Scientist: The target is an Rrf2 family transcriptional regulator from Candidatus Gottesmanbacteria: MKISKKEDFSLIFMSILAKEYSDKYIPLSYVAERANFSVLFLKHIASALLKKGLVESKEGIGGGYRLSRKPKSISISEILEAITSNRISVPCEKSSCHVKKKECACHSLWDNLSSKMSSYLKAISLAEFVNQ

The starting design is a nanobody of 118 residues: QVQLQESGGGLVQAGGSLRLSCAASGYDLAGVASGWYRQAPGKEREFVAAIDKYGNILYADSVKGRFTISRDNAKNTVYLQMNSLKPEDTAVYYCAADSPVRKDDLYWGQGTQVTVSS

The two are predicted to dock like this:
Amino acid sequence: MKISKKEDFSLIFMSILAKEYSDKYIPLSYVAERANFSVLFLKHIASALLKKGLVESKEGIGGGYRLSRKPKSISISEILEAITSNRISVPCEKSSCHVKKKECACHSLWDNLSSKMSSYLKAISLAEFVNQ
Amino acid sequence: QVQLQESGGGLVQAGGSLRLSCAASGYDLAGVASGWYRQAPGKEREFVAAIDKYGNILYADSVKGRFTISRDNAKNTVYLQMNSLKPEDTAVYYCAADSPVRKDDLYWGQGTQVTVSS
């Protein structure tokens, strides 16, 4: 099982906003310095999170980003779903699989694993994640 | 003084390929992230791909598997190889890079037109 760089960066970005959670907005340069990431990468990540309503933005002096909700009300699953539009959940859905989807035991195994992972991630709040 | 200069745009048929180049002058790309955005008529400028100083790469979902970003530090140039082009890829493509001087800002190129005909 592999977490993408985009997912990893998104979790770190959200974690920094959670640790700095207040009415104030956090500039991307602050996040970039703390996370040792580029602003270019963070602009992309921030845009995706903003479109899904997980963060709010403000332009100008005193601007930046902040969480749209309290950290305890945001799940890790929500963050990952905001960043990943498609997951490859079953390898046998590729054209190389010799068995029909309905009859494929591998498909059933991967669906079950995917479901269990999703349930686990839904149970973890951003607040719990940053307090570990 | 800092300039990002794109080249390689043009007209291509659907299914074809193009390679964009972005050469930087007055600025060293090796120490920063650089990449590509695009803007189709009537749409907002959108992220395409980027590579950071460590070699980490991000792609927009719409181009993943079709586009490849790379960098040649000796030539101070970032490339975008675009394969399996679709009419939806038609846009002005802009090179962008982190600014070490202006925090929270990016350097931008002037753009190069890519047109994919069906």

How does it sit on the target?

Colleague: Every structure and binding change here is computed, not measured. Numbering runs sequentially along each chain, without an antibody scheme. Binder A33 in CDR1 and A50, D52, N56 and L58 in CDR2 surround target F41. In CDR3, D98 hydrogen-bonds to the backbone of target L40, D104 to target S29, and L106 lies against target L40 and K43. Framework F47 meets target H44.

Scientist: The first trial is A50V+D104E. Binder A50 touches target L40 and F41, while D104 bonds to the backbone and side chain of target S29. Where does the variant land relative to the start?

Colleague: Below it in predicted binding, so the start remains the parent sequence, the one we build on. No reliable pose emerges, and neither mutation can be singled out.

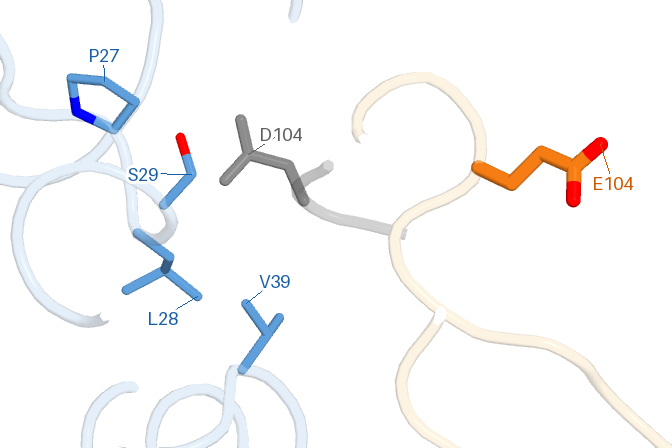
D104E, laid onto the earlier design's pose, with the old side chain gray, the new one orange and target P27, L28, S29 and V39 blue. Each close-up shows one of several predicted models, with close polar atoms joined by dashes; the description keeps to bonds found in a majority of the models.

Scientist: In D52E+D104E, binder D52 starts against target F41, and D104 at target S29. Would this be preferred over the parent sequence?

Colleague: No, the parent sequence is predicted to bind better. Both acids keep their charge and gain a methylene, but the pose is too uncertain to explain the loss.

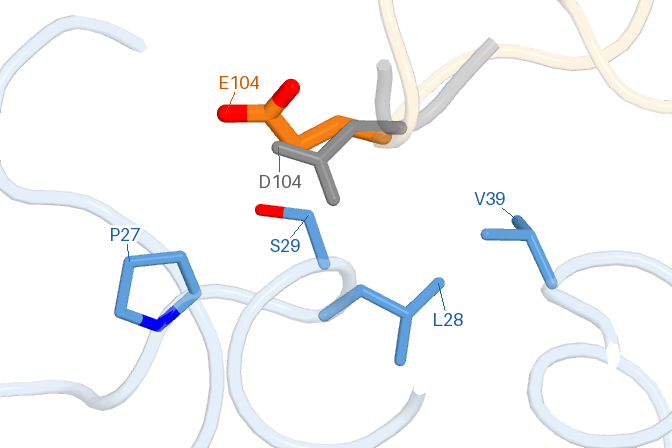
D104E with target P27, L28, S29 and V39.

Scientist: Binder S99, in CDR3, has no lasting target contact. Would S99N compromise the hold?

Colleague: Unlikely; the hold is expected to tighten, and S99N joins the parent sequence. N99 has no lasting contact either, but binder D104 gains a hydrogen bond to the backbone of target L28 while losing its packing against S29. The asparagine may act indirectly, through the shape of the loop.

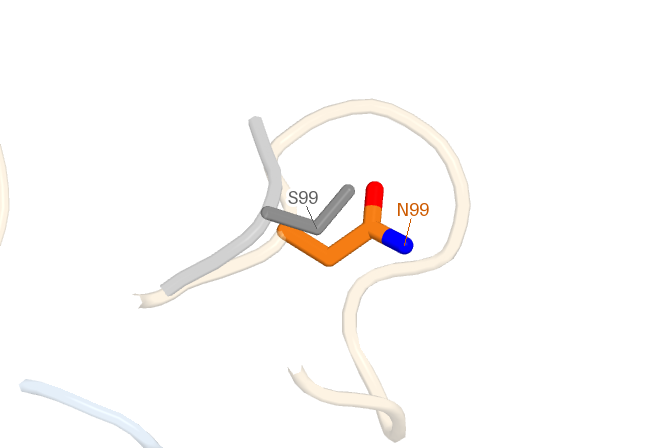
S99N, with no target residue close enough to be drawn.

Scientist: Binder S34, in CDR1, only grazes target L40. Does S34R weaken the interaction?

Colleague: Yes, the modelled interaction weakens. Arginine still only grazes L40, while binder Y54 loses its hydrogen bond to target N36, and D98 and D104 lose theirs to the backbones of target V39 and L28. Making room for the long side chain may displace the neighboring loops.

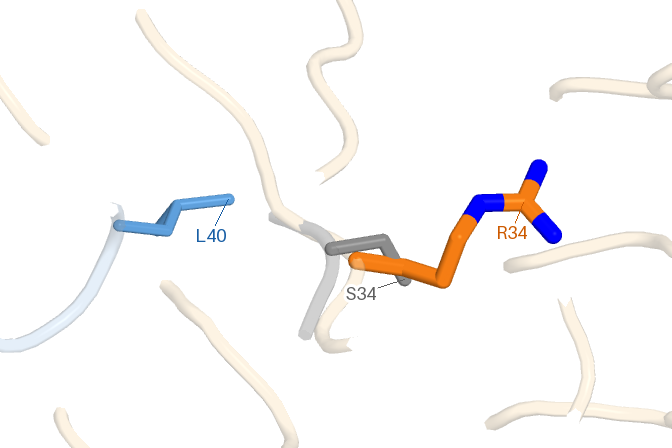
S34R with target L40.

Scientist: Binder D98 rests against target S38 and hydrogen-bonds to it and to the backbones of V39 and L40. Is D98L worse at binding than the parent sequence?

Colleague: Yes, it is predicted to be far worse, with no dependable pose. A carboxylate suits the exposed backbone NH groups at the start of a helix. Leucine's side chain cannot accept those bonds, which probably explains the loss.

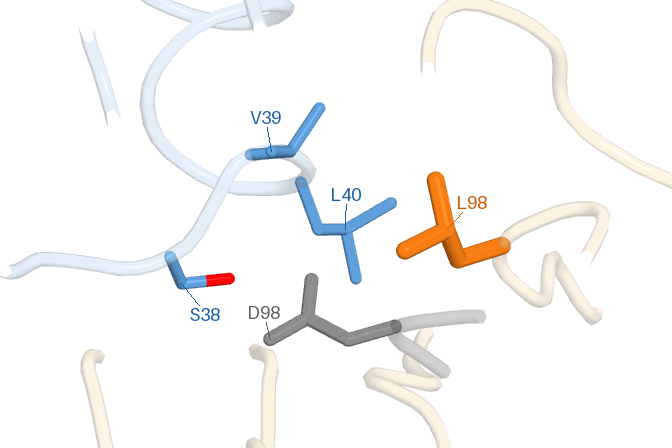
D98L with target S38, V39 and L40.

Scientist: Y54D+D98E+L106V changes that same aspartate, along with binder Y54, bonded to target N36, and L106, against target L40 and K43. Would it leave binding unaffected?

Colleague: No, predicted binding drops. D54 has no stable contact, E98 keeps only the V39 backbone among its hydrogen-bond partners, and V106 still touches L40 and K43. Binder D61 gains a salt bridge with target K6, but A33 leaves target F41 and D104 loses its backbone bonds to target L28 and S29. Glutamate may be too long at 98, though the other mutations could contribute.

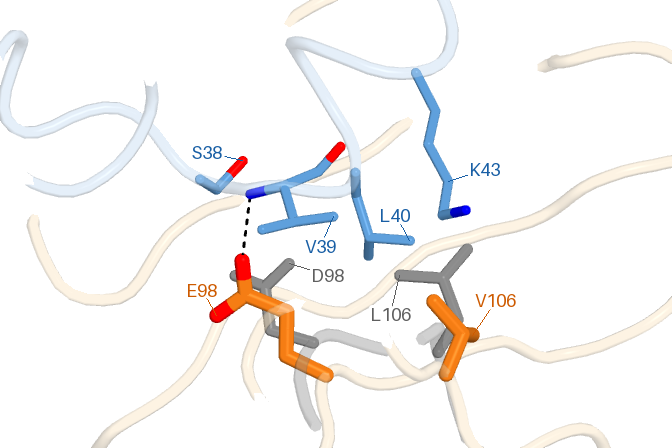
D98E and L106V with target S38, V39, L40 and K43.

Scientist: Y54N+D98S again replaces the binder's partners for target N36 and for S38 through L40. Where does it land against the parent sequence?

Colleague: Below it, by the prediction. N54 merely brushes N36, and S98 scarcely reaches S38 and L40. Binder A33 and Y37 also lose contact with target F41 and L40, respectively. Both replacements are polar, but they may be too short to keep the hydrogen bonds.

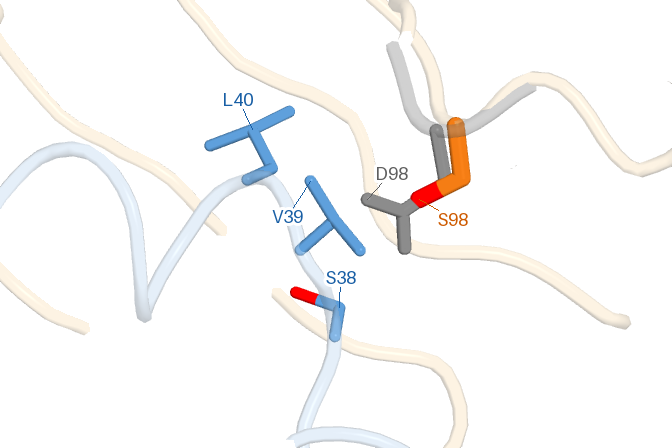
D98S with target S38, V39 and L40.

Scientist: Binder G35 lightly touches target L40, N56 lies against target K5, and L106 against target L40 and K43. Would G35M+N56Y+L106D be preferred over the parent sequence?

Colleague: No, its computed binding is far worse, and it cannot be placed with confidence. Added bulk at 35 or 56 could crowd the interface, and aspartate at 106 would put a charge beside hydrophobic target L40. The trial cannot separate these possibilities.

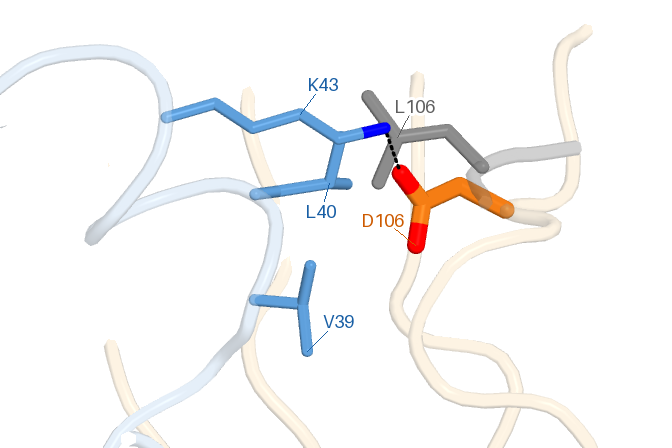
L106D with target V39, L40 and K43.

Scientist: Binder A50 touches target L40 and F41, D52 touches F41, and D104 bonds to target L28 and S29. Would A50V+D52E+D104E compromise the hold?

Colleague: Unlikely; the predicted hold tightens, and all three enter the parent sequence. V50 keeps both hydrophobic partners, and E52 bonds to the backbone and side chain of target S38. E104 keeps the aspartate's bonds and adds packing against target P27, L28 and S29. Binder Y37 gains bonds to the backbones of target L40 and H44, and binder E44 a salt bridge with target K51, although binder A33 loses its packing and Y54 its hydrogen bond.

Scientist: Yet two pairs of those mutations lost ground earlier.

Colleague: They may need one another to settle into this fit. But those pairs also lacked S99N, so the background could matter too.

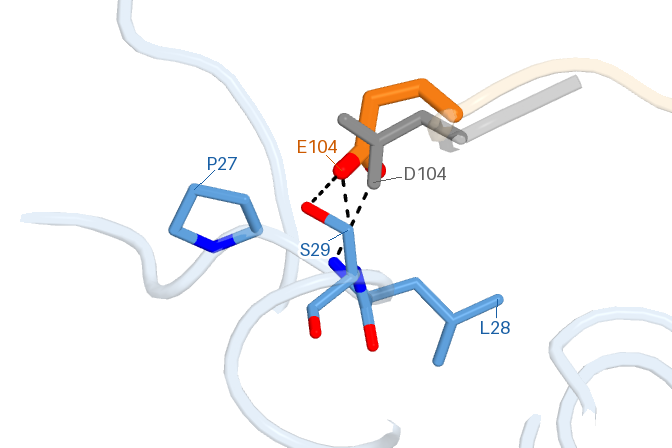
D104E with target P27, L28 and S29.

Scientist: Binder V50 now sits against target L40 and F41. Does V50L weaken the interaction?

Colleague: Yes, the predicted interaction weakens greatly, and no trustworthy pose remains. Leucine is also hydrophobic, so its greater length or different branching probably fits this space poorly.

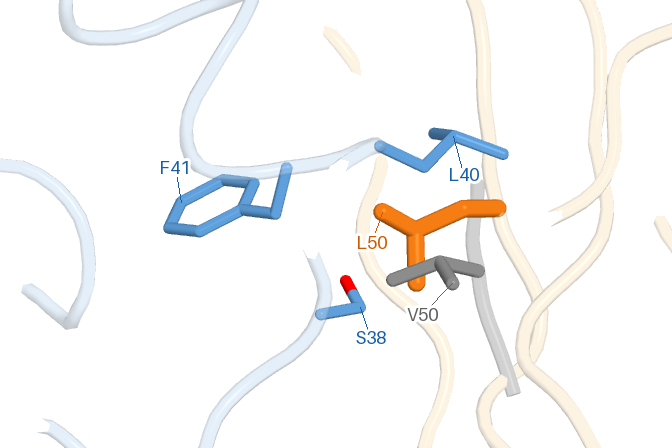
V50L with target S38, L40 and F41.

Scientist: Binder E52 bonds to target S38, and D98 to the backbones of target V39 and L40. Is E52S+D98H worse than the parent sequence?

Colleague: Yes, much worse in computed binding. Its pose is uncertain, but removing both carboxylates plausibly dismantles the hydrogen bonds around the start of that helix.

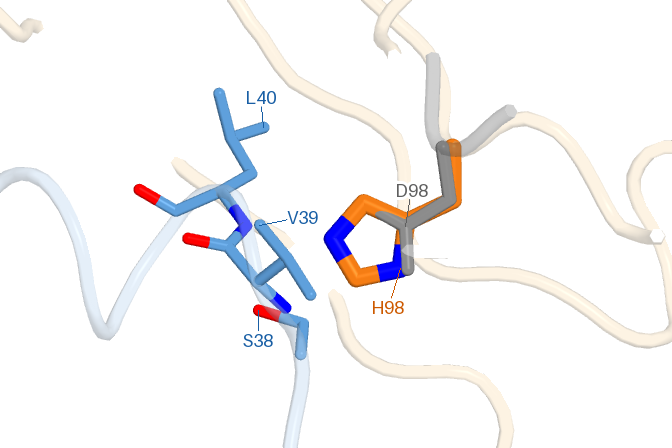
D98H with target S38, V39 and L40.

Scientist: In CDR2, binder I57 has no persistent target contact, while L58 touches target K5 and F41. Is it true that I57Q+L58V leaves binding unaffected?

Colleague: No, predicted binding rises, and both join the parent sequence. Q57 makes no persistent contact either, while V58 keeps K5 and F41 and adds target F37. The shorter valine may allow a closer fit, though an indirect contribution from Q57 remains possible.

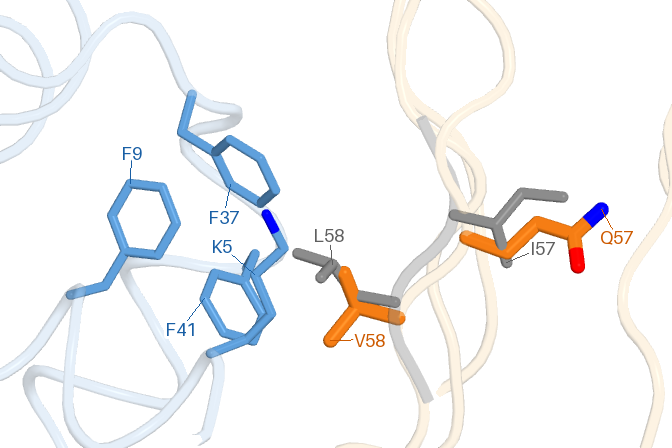
I57Q+L58V with target K5, F9, F37 and F41.

Scientist: Binder V58 touches target K5, F37 and F41, D98 engages target S38 through L40, and E104 engages target P27 through S29. Where does V58Y+D98Y+E104F land?

Colleague: Far below the parent sequence in modelled binding, without a reliable pose. Three aromatic rings add bulk while two carboxylates disappear, so both crowding and lost hydrogen bonds are plausible.

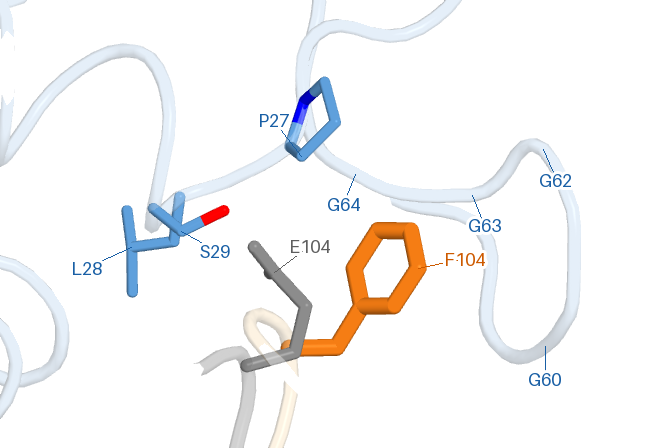
E104F with target P27, L28, S29 and nearby glycines, including G60 and G62.

Scientist: Binder V50 contacts target L40 and F41, and E104 lies against target P27 and S29, bonding to L28 and S29. Would V50M+E104S be preferred over the parent sequence?

Colleague: No, the parent sequence is expected to bind far better. M50 keeps its partners and adds target S38, but S104 retains only the bond to the S29 backbone. Binder E52 leaves S38 for a salt bridge with target K5, while D98 gains a bond to S38. Methionine may push E52 aside, and serine probably lacks reach, but neither effect is isolated.

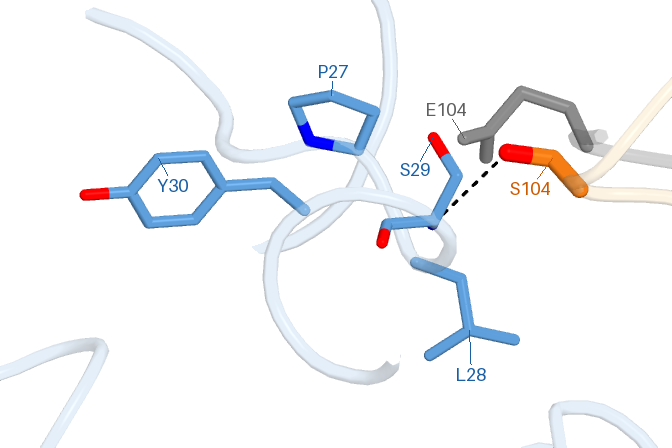
E104S with target P27, L28, S29 and Y30.

Scientist: Binder L106 now rests against target V39 and L40. Would L106F compromise the hold?

Colleague: Yes, severely, according to the prediction. F106 keeps both contacts and adds target K43, but binder D98 loses its packing against target S38 and V39, and E104 against target P27. The ring may wedge CDR3 out of position, though these changes only partly explain so large a drop.

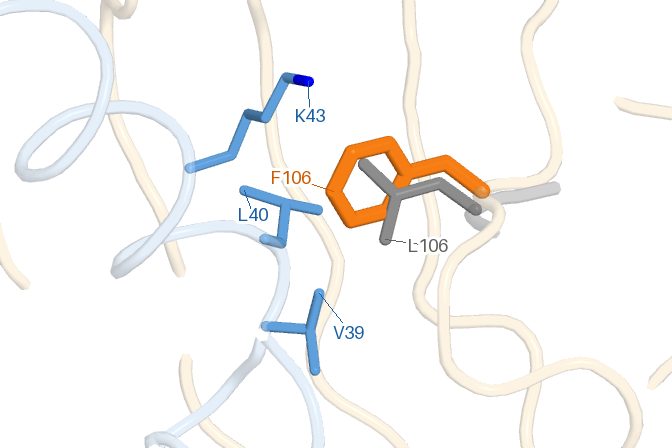
L106F with target V39, L40 and K43.

Scientist: Which design comes out best overall?

Colleague: The one carrying A50V+D52E+I57Q+L58V+S99N+D104E. It has a confidently modelled interface and is predicted to bind far better than the start: QVQLQESGGGLVQAGGSLRLSCAASGYDLAGVASGWYRQAPGKEREFVAVIEKYGNQVYADSVKGRFTISRDNAKNTVYLQMNSLKPEDTAVYYCAADNPVRKEDLYWGQGTQVTVSS

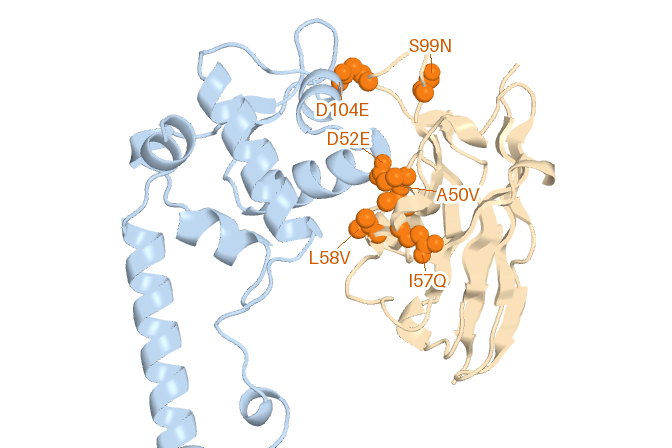
The whole final complex, with the target pale blue, the binder pale orange and the side chains that differ from the start as orange spheres.

Scientist: So what does this target want from a binder?

Colleague: The predictions favor modest hydrophobic side chains around target F37, V39, L40 and F41: valine at binder 50 and 58 and leucine at 106, supported by binder Y37, F47 and A96. Around that patch, they favor acids of a suitable length to reach the target's backbone. Binder D98 meets target V39 and L40, E52 meets target S38, and E104 meets target L28 and S29. The gain with those glutamates appears when they come together with V50, on a loop already carrying N99.

They disfavor extra bulk, most clearly leucine at binder 50 and phenylalanine at 106, and also arginine at 34. They argue for keeping D98 as well, since every variant that replaces it is predicted to bind worse, although only the leucine is tested alone.